A tyrosine sits in a loop just past the end of a strand on this target, offering both an aromatic ring and a stretch of backbone to anything that binds there. Nearby lie a helical face and several charged side chains. The target is a FkbM methyltransferase domain-containing protein from Paralvinella palmiformis, possibly just one domain of it, and the binder is a 117-residue nanobody.

Target sequence: MLNACLSPTRKATTLNFTQYGTAGGLTDLIPDEQREFFGYKRKPIEIQCFPLYSILSALGIKKIDYFSLDIEGPEVEVLQTIPLNEIIINVLSVEKRIMNNPNGTAKKIDDIIRVLKPYGYHMERIVYLDVIVSRLPTN

Starting nanobody: QVQLQESGGGLVQAGGSLRLSCKASGITVSDFDFTWYRQAPGKERELVALIFGGDPAYTVDSVKGRFTISRDNVQNTVYLEMNNLKPEDTAVYYCNAQDEEEESEYWGQGTQVTVSS

The predicted pose of the binder on its target:
């Protein structure tokens, strides 16, 4: 098991991770009022992040039948790092929910479809917190 | 007991309009995410439109600009307003309700829409 996160860019990098009690997230994505509420909260920790493609290439994986992406925020950014014309992923389940933000959830679905549509994906159904997208096998 | 009852389907000429209704009983429509699906003869069921409990909505590209999903909390009803109908819109239309927290899902029995050329 790798102790790492998925990079939101095509480069390996380190990112700051901030914890609030039982919750956590990338420091730049946490609302300012949550940060200020815990004035002496723990310092951010640096965590190593890799592009998904780099991990898959190191493992020799070129085809995935089903992939679930639920990483608590940067799903759209991570999707943009995947060369989907080189890595075959037949079905994707992507978390669409942005807590207490239905307008943001609707925009996230639109962003997911916009990123995936050039690769032949279409929306199959909604399953609670996730949107299920799939494509026909490419030639 | 939860029930979703679709109505408003029928035969319409191309270019015409219909409004489908999904009347709910046993649940409050504002608490659920609603989705319209359709299934044409010999084809897979496909998602058409969805509306969230907070009212944001999404429609698929093939019907964007022509179909509108909406909610009436007083009537406890979700609507699909369909304009500029085309023969390829011919299908049985199904209403679906989901509650993310309870992981409950309900379906209506469907209403037929037929668009003649």
């Amino acid at each position: 098991m790798l102790n790492a996160c998925l990079s939101p860019t095509r480069k390996a990098t380190t990112l700051n991770f901030t914890q609030y009690g039982t919750a956590g997230g990338l420091t730049d994505l946490i609302p300012d009022e949550q940060r200020e509420f815990f004035g002496y909260k723990r310092k951010p920790i640096e965590i190593q992040c890799f592009p998904l493609y780099s991990i898959l290439s190191a493992l020799g994986i070129k085809k995935i039948d089903y992939f679930s992406l639920d990483i608590e925020g940067p799903e759209v950014e991570v999707l943009q790092t995947i060369p989907l014309n080189e890595i075959i992923i037949n079905v994707l389940s992507v978390e669409k929910r942005i807590m207490n933000n239905p307008n943001g959830t609707a925009k996230k679905i639109d962003d997911i479809i916009r990123v995936l549509k050039p690769y032949g994906y279409h929306m199959e159904r909604i399953v609670y917190l996730d949107v299920i997208v799939s494509r026909l096998p490419t030639n | 007991q939860v029930q979703l009852q679709e109505s408003g389907g029928g035969l319409v000429q191309a270019g015409g309009s219909l409004r489908l209704s999904c009347k709910a009983s046993g649940i409050t429509v504002s608490d659920f995410d609603f989705t319209w699906y359709r299934q044409a003869p010999g084809k897979e069921r496909e998602l058409v439109a969805l509306i969230f409990g907070g009212d944001p909505a999404y429609t698929v590209d093939s019907v964007k600009g022509r179909f509108t999903i909406s909610r009436d909390n007083v009537q406890n009803t979700v609507y699909l307003e369909m304009n500029n109908l085309k023969p390829e819109d011919t299908a049985v239309y199904y209403c679906n309700a989901q509650d993310e927290e309870e992981e409950s899902e309900y379906w209506g029995q469907g209403t037929q829409v037929t668009v003649s050329s």

Every structure and outcome here comes from computation, not from measurement. Numbering runs sequentially along each chain rather than following an antibody scheme, and mutations are always in the nanobody.

At the start, the nanobody's framework residues Y37 and L47 lie against the target strand running from M123 to V127. CDR2 covers the target's helical face around A106 and I109, while CDR3 meets that loop tyrosine, Y128. Each candidate is built on the running best and compared with it.

The first candidate is T35->F/L50->I/D99->G. T35 in CDR1 grazes the target's I126, L50 in CDR2 packs against the same residue, and D99 in CDR3 brushes the target's Y128. The modelled interface deteriorates severely, leaving no reliable pose to inspect. Phenylalanine could crowd I126, or glycine could loosen CDR3, but the three mutations cannot be separated here.

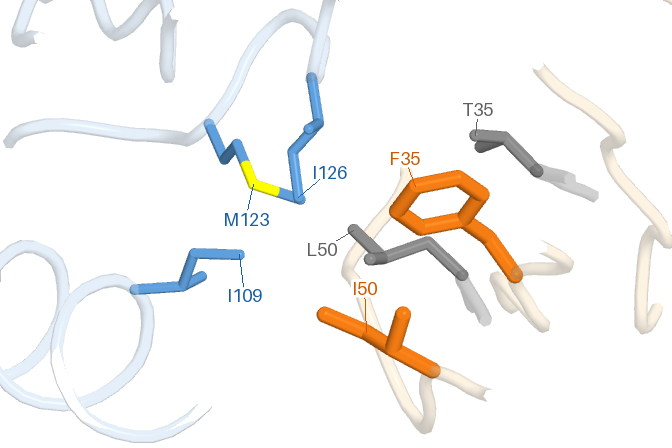
L50->I and T35->F near the target's I109, M123 and I126, with old side chains in gray, new ones in orange and target residues in blue. Throughout, dashed lines are the polar contacts of just the one model drawn; some don't hold up in repeat predictions, and the text doesn't count them.

Next comes Y58->V/E103->Y/S104->T. In CDR2, Y58 rests on the target's I109, D110 and M123. In CDR3, E103 packs against the target's Y128 and makes a backbone hydrogen bond to it, while S104 only skims it. The combination is predicted to strengthen binding and becomes the running best.

V58 sits on the target's A106 and I109, Y103 keeps both kinds of contact with Y128, and T104 stays peripheral. The nanobody's L50 also reaches the target's I109, its D61 packs against K117, and its K64 forms a salt bridge with D110. A compact hydrophobic side chain may let CDR2 settle onto the helix, and a tyrosine plausibly suits an aromatic neighbor, though the credit is shared.

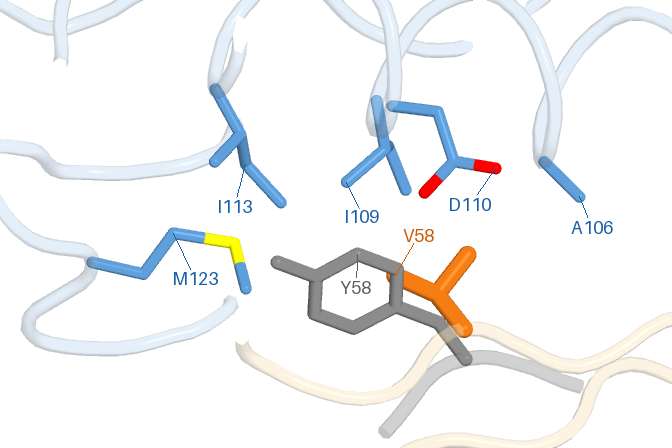
Y58->V beside the target's A106, I109, D110 and M123.

Q98->L/E105->T changes two polar CDR3 residues. Q98 hydrogen-bonds to the backbone of the target's I126 and Y128 and packs against both, while E105 forms a salt bridge with the target's R125. This candidate is predicted to be highly damaging, and the nanobody has no dependable placement. Leucine's side chain cannot make hydrogen bonds and threonine has no charge, so two anchors probably disappear together.

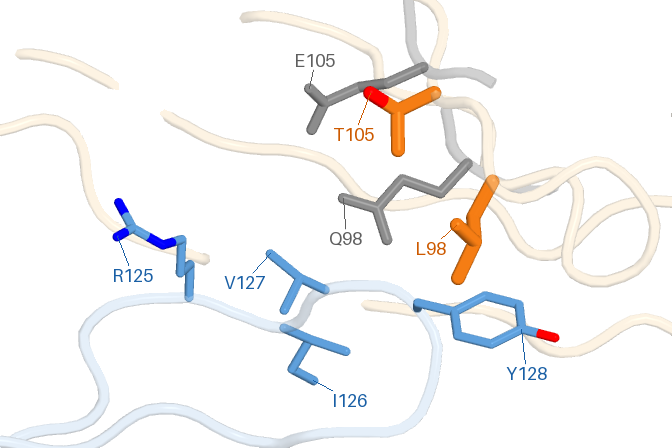
Q98->L and E105->T along the target's R125, I126, V127 and Y128.

In CDR2, P56->A/A57->T replaces a proline lying against the target's P102 and N103, and an alanine that just reaches its A106. The modelled interface improves, and both mutations are carried forward. The new residues touch the same partners. Elsewhere, the nanobody's R45 is no longer close to the like-charged target R125, although the salt bridge from its K64 is lost. Removing proline may let the loop relax and ease that repulsion, but this is conjecture.

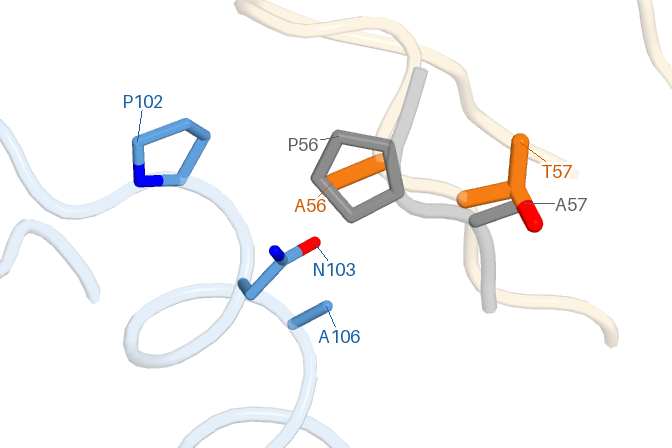
P56->A and A57->T next to the target's P102, N103 and A106.

F52->L is a single mutation in CDR2, where the phenylalanine now spreads across the target's P102, T105, A106 and I109. It is predicted to be advantageous and joins the running best. Leucine packs against only the target's T105 and A106. Touching more is evidently not always better: a smaller, flexible hydrophobic side chain may fit this helix more comfortably than a rigid ring.

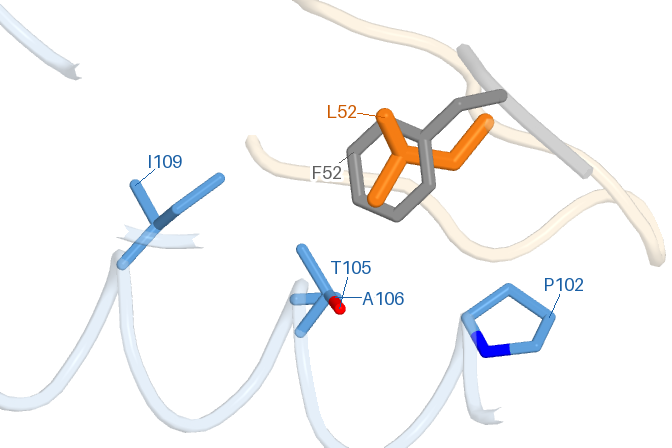
F52->L against the target's P102, T105, A106 and I109.

With Q98->A/E101->P, the mutations fall on the glutamine that bonds to the target backbone and on a CDR3 glutamate paired with the target's R97. The pair is predicted to weaken binding sharply. Neither new residue holds a steady contact. The nanobody's Y103 also loses its backbone hydrogen bond and its E100 stops packing on the target's R97, though the K64 salt bridge returns. Lost polar contacts and a proline's constraint could both unseat CDR3.

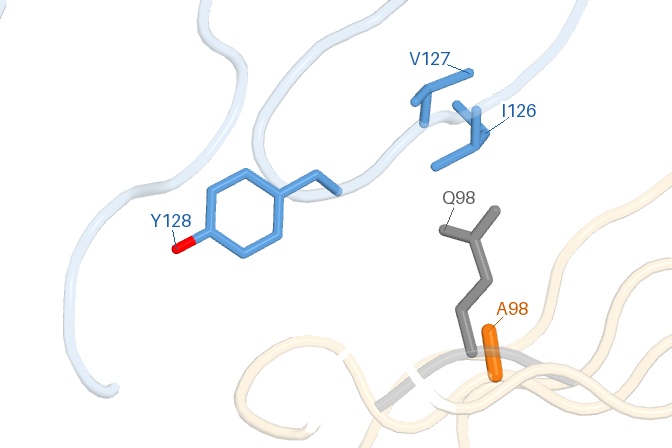
Q98->A beside the target's I126, V127 and Y128.

V58->Y/Y103->R restores the original tyrosine where valine covers the target's A106 and I109, and replaces the ring packed against its Y128. The modelled interface deteriorates. Y58 returns to the target's I109, D110 and M123, leaving A106, while R103 keeps the packing and the backbone bond. Either the bulk at 58 or a positive charge on a loop that faces target lysine and arginine residues could be responsible.

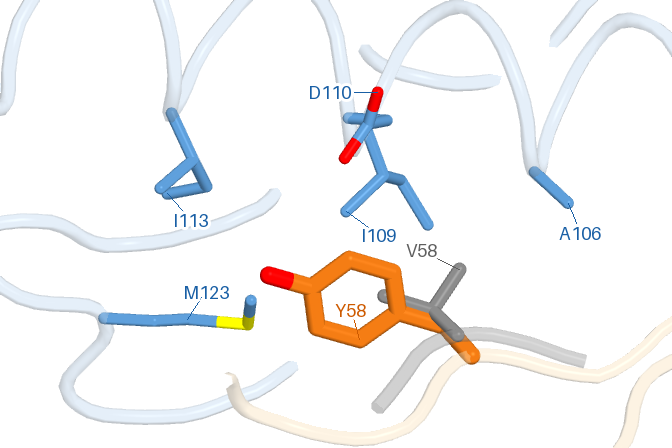
V58->Y among the target's A106, I109, D110 and M123.

D33->A removes a CDR1 aspartate that makes only glancing contact with the target's K96. The prediction is weaker binding. Alanine has no steady partner, and the nanobody's E100 loses both its salt bridge and its packing with the target's R97. The aspartate may help organize this charged corner, or simply complement its positive charge. Even a marginal contact can belong to a residue that matters.

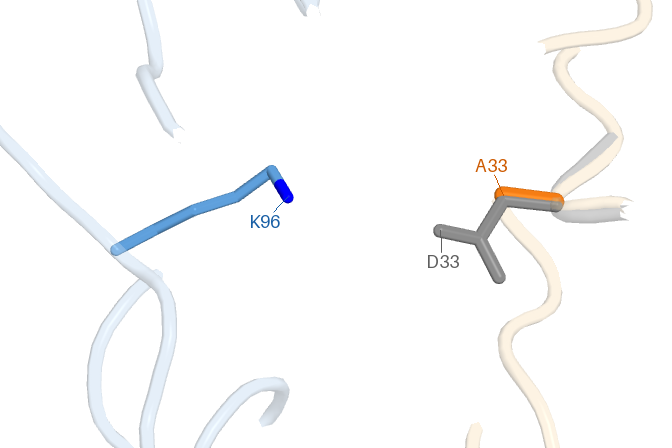
D33->A near the target's K96.

G53->L adds a side chain to a CDR2 glycine that lightly touches the target's P102. It is predicted to be tolerated, with no clear gain, so the running best keeps glycine. Leucine also just grazes P102, suggesting that the extra bulk finds nothing to fill.

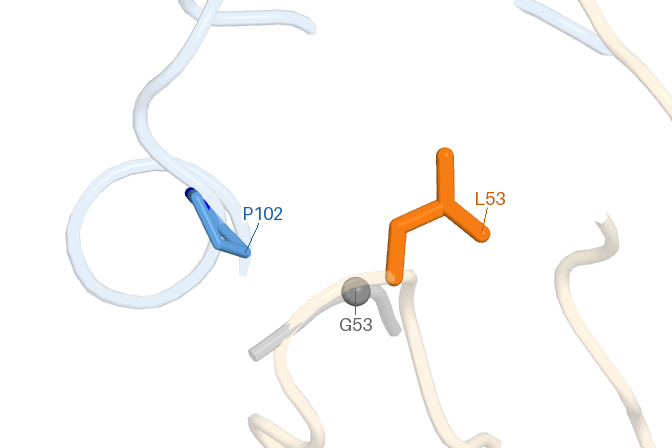
G53->L near the target's P102.

G53->I/V58->Y changes that same glycine along with the valine on the target's A106 and I109. Predicted binding weakens greatly. I53 still only brushes the target's P102, Y58 shifts to its I109 and M123, and the nanobody's Q98 stops packing against the target's I126. Isoleucine branches close to the backbone and may strain the loop where leucine does not, adding to any cost of the tyrosine.

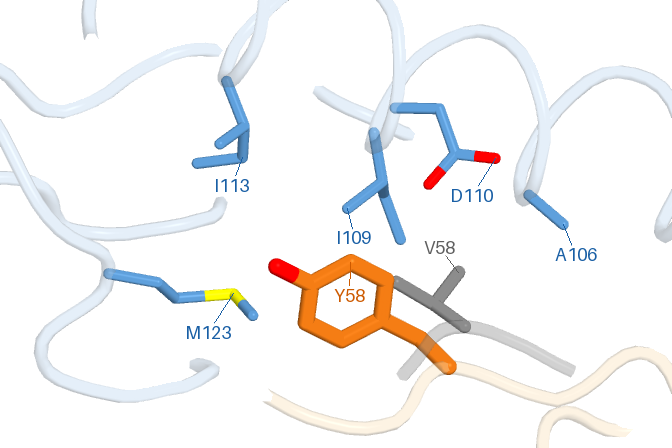
V58->Y facing the target's A106, I109, D110 and M123.

Q98->A/E105->Q revisits the CDR3 residues that engage the target's backbone and its R125. The modelled interface deteriorates badly, and neither replacement keeps a stable contact. Glutamine is about the size of glutamate but cannot form a salt bridge, so charge may matter at nanobody position 105. The simultaneous loss of Q98 prevents a firm conclusion.

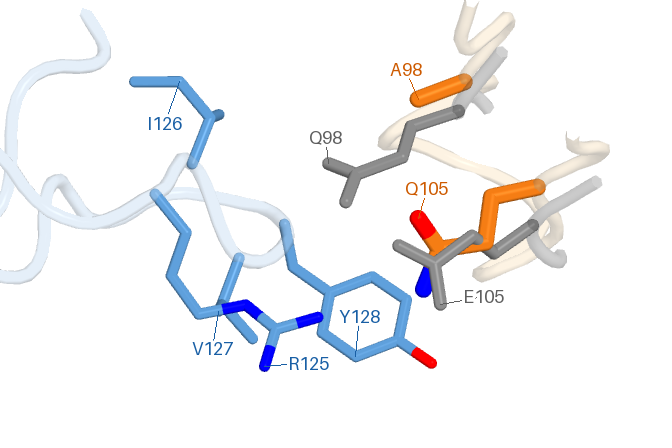
Q98->A and E105->Q beside the target's R125, I126, V127 and Y128.

In T35->E/L52->I/G53->A, the outgoing threonine grazes the target's I126, the leucine packs on its T105 and A106, and the glycine skims its P102. The trio is predicted to be damaging. E35 now presses on the target's I126, I52 trades A106 for P102, and A53 remains marginal. The nanobody regains the K64 salt bridge, but its L47, Q98 and E100 lose packing with the target's R125, I126 and R97, respectively. A carboxylate against hydrophobic I126 is a plausible culprit, as is the altered shape at 52.

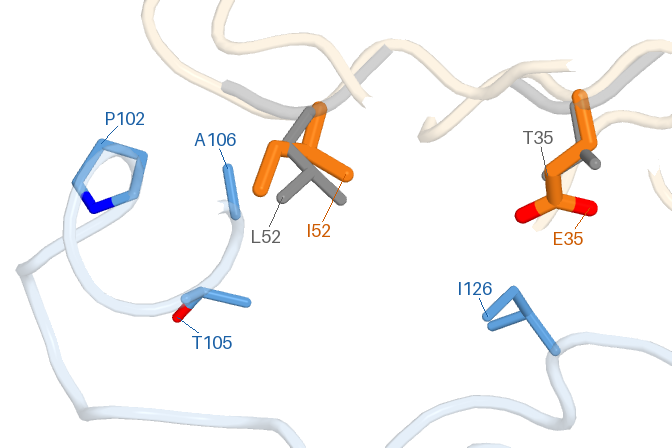
L52->I and T35->E with the target's P102, T105, A106 and I126.

D99->A/Y103->V alters two CDR3 neighbors of the target's Y128: the aspartate that brushes it and the tyrosine that packs and hydrogen-bonds there. A large loss of binding is predicted. A99 has no steady contact, and V103 packs without the backbone bond. Although unmutated, the nanobody's Q98 loses its hydrogen bond to the target's I126 and its packing on I126 and Y128. The damage seems to spread through the shape of the loop.

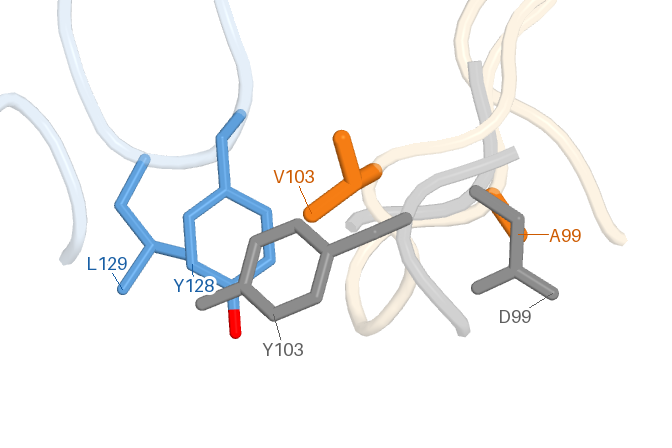
Y103->V and D99->A near the target's Y128 and L129.

V58->W/Q98->V swaps out the valine on the target helix and the glutamine bonded to the target backbone. The modelled interface is far poorer. W58 packs on the target's I109, D110 and M123 and even hydrogen-bonds to D110. V98, however, keeps only packing against Y128, and the nanobody's E100 no longer packs on R97. New contacts on the helix apparently cannot offset the lost backbone bonds, and the large ring may be a burden itself.

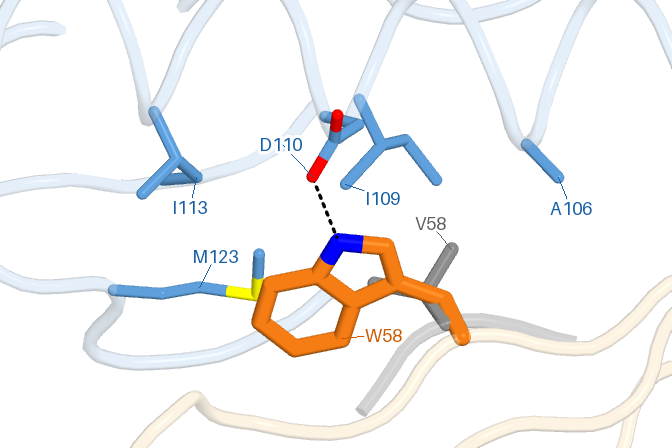
V58->W against the target's A106, I109, D110 and M123.

A56->P/V58->Y returns two CDR2 positions to their starting residues, replacing the alanine on the target's P102 and N103 and the valine on its A106 and I109. This is predicted to weaken binding. P56 keeps the alanine's partners and adds A106, while Y58 lies on the target's I109 and M123. The result agrees with a preference for small side chains here, without isolating either position.

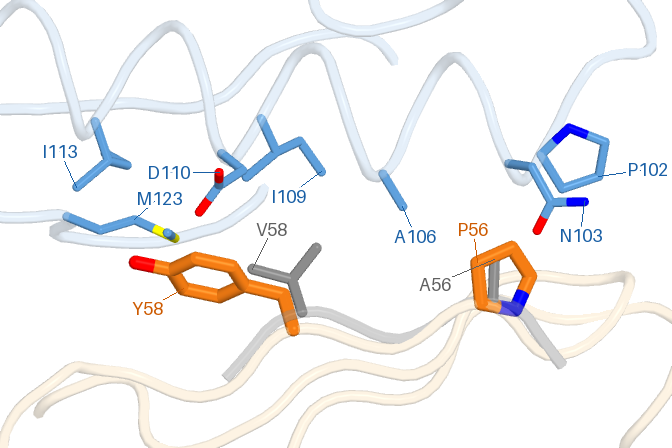
V58->Y and A56->P along the target's P102, N103, A106, I109 and M123.

L50->I/D99->N makes two conservative changes, to the leucine packed on the target's I126 and the aspartate at the edge of its Y128. The modelled interface improves, making this the running best. The contacts are unchanged and do not explain the gain. Isoleucine may fit more snugly, or asparagine may preserve polar support for CDR3 while reducing its crowded negative charge. L50->I also appears in the first candidate, so that collapse more likely traces to T35->F or D99->G.

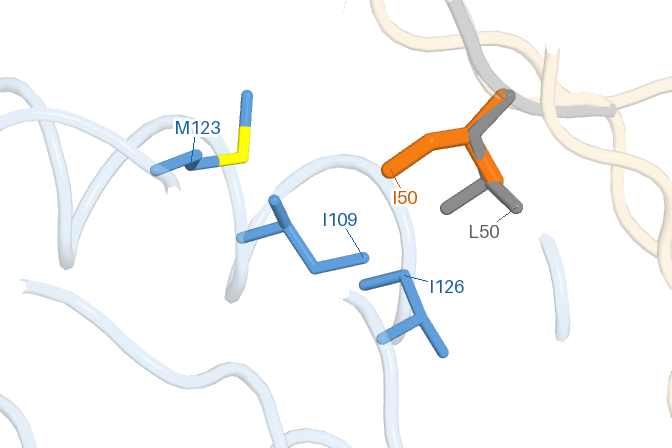
L50->I beside the target's I109, M123 and I126.

F32->Y adds a hydroxyl to a CDR1 residue with no steady target contact. Predicted binding is essentially unchanged, and the mutation is not kept. Tyrosine finds no partner either, as fits a position away from the interface.

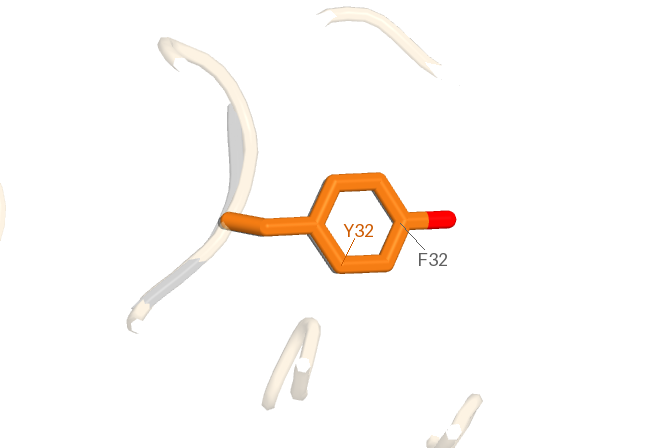
F32->Y, with no target residue close enough to be drawn.

The best design overall carries L50->I/F52->L/P56->A/A57->T/Y58->V/D99->N/E103->Y/S104->T. Its modelled interface is confident, and it is predicted to bind much better than the starting nanobody.

Final nanobody: QVQLQESGGGLVQAGGSLRLSCKASGITVSDFDFTWYRQAPGKERELVAIILGGDATVTVDSVKGRFTISRDNVQNTVYLEMNNLKPEDTAVYYCNAQNEEEYTEYWGQGTQVTVSS

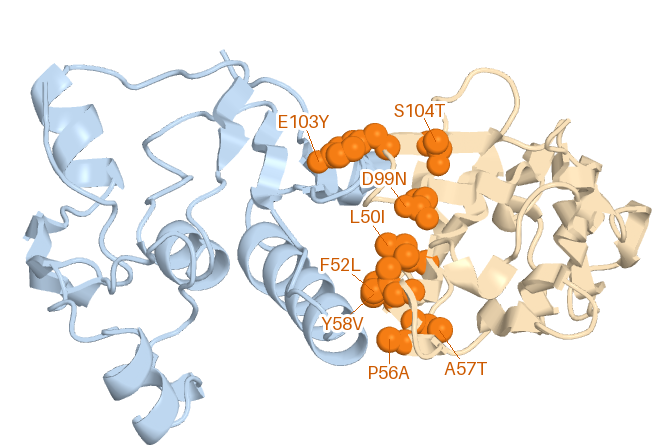
The final complex, with the target in pale blue, the nanobody in pale orange and side chains that differ from the start as orange spheres.

Above all, the predictions favor a binder that hydrogen-bonds to the target's backbone at I126 and Y128. The nanobody's Y37, Q98 and Y103 do this, with L47 and I50 adding hydrophobic packing on I126 and the Y103 ring lying against Y128. Every candidate that replaces Q98 fares far worse, although each carries a second mutation.

Around that core, the predictions favor acidic partners for the target's basic residues: E100 for K96 and R97, E105 for R125 and D61 for K117, with D33 retained near K96. On the target's helical face they favor modest hydrophobic side chains, namely the nanobody's L52, A56 and V58. They lean against aromatic rings at nanobody positions 52 and 58, bulk or charge at 35, and CDR3 changes that disturb the backbone bonds, with position 99 best kept small and polar.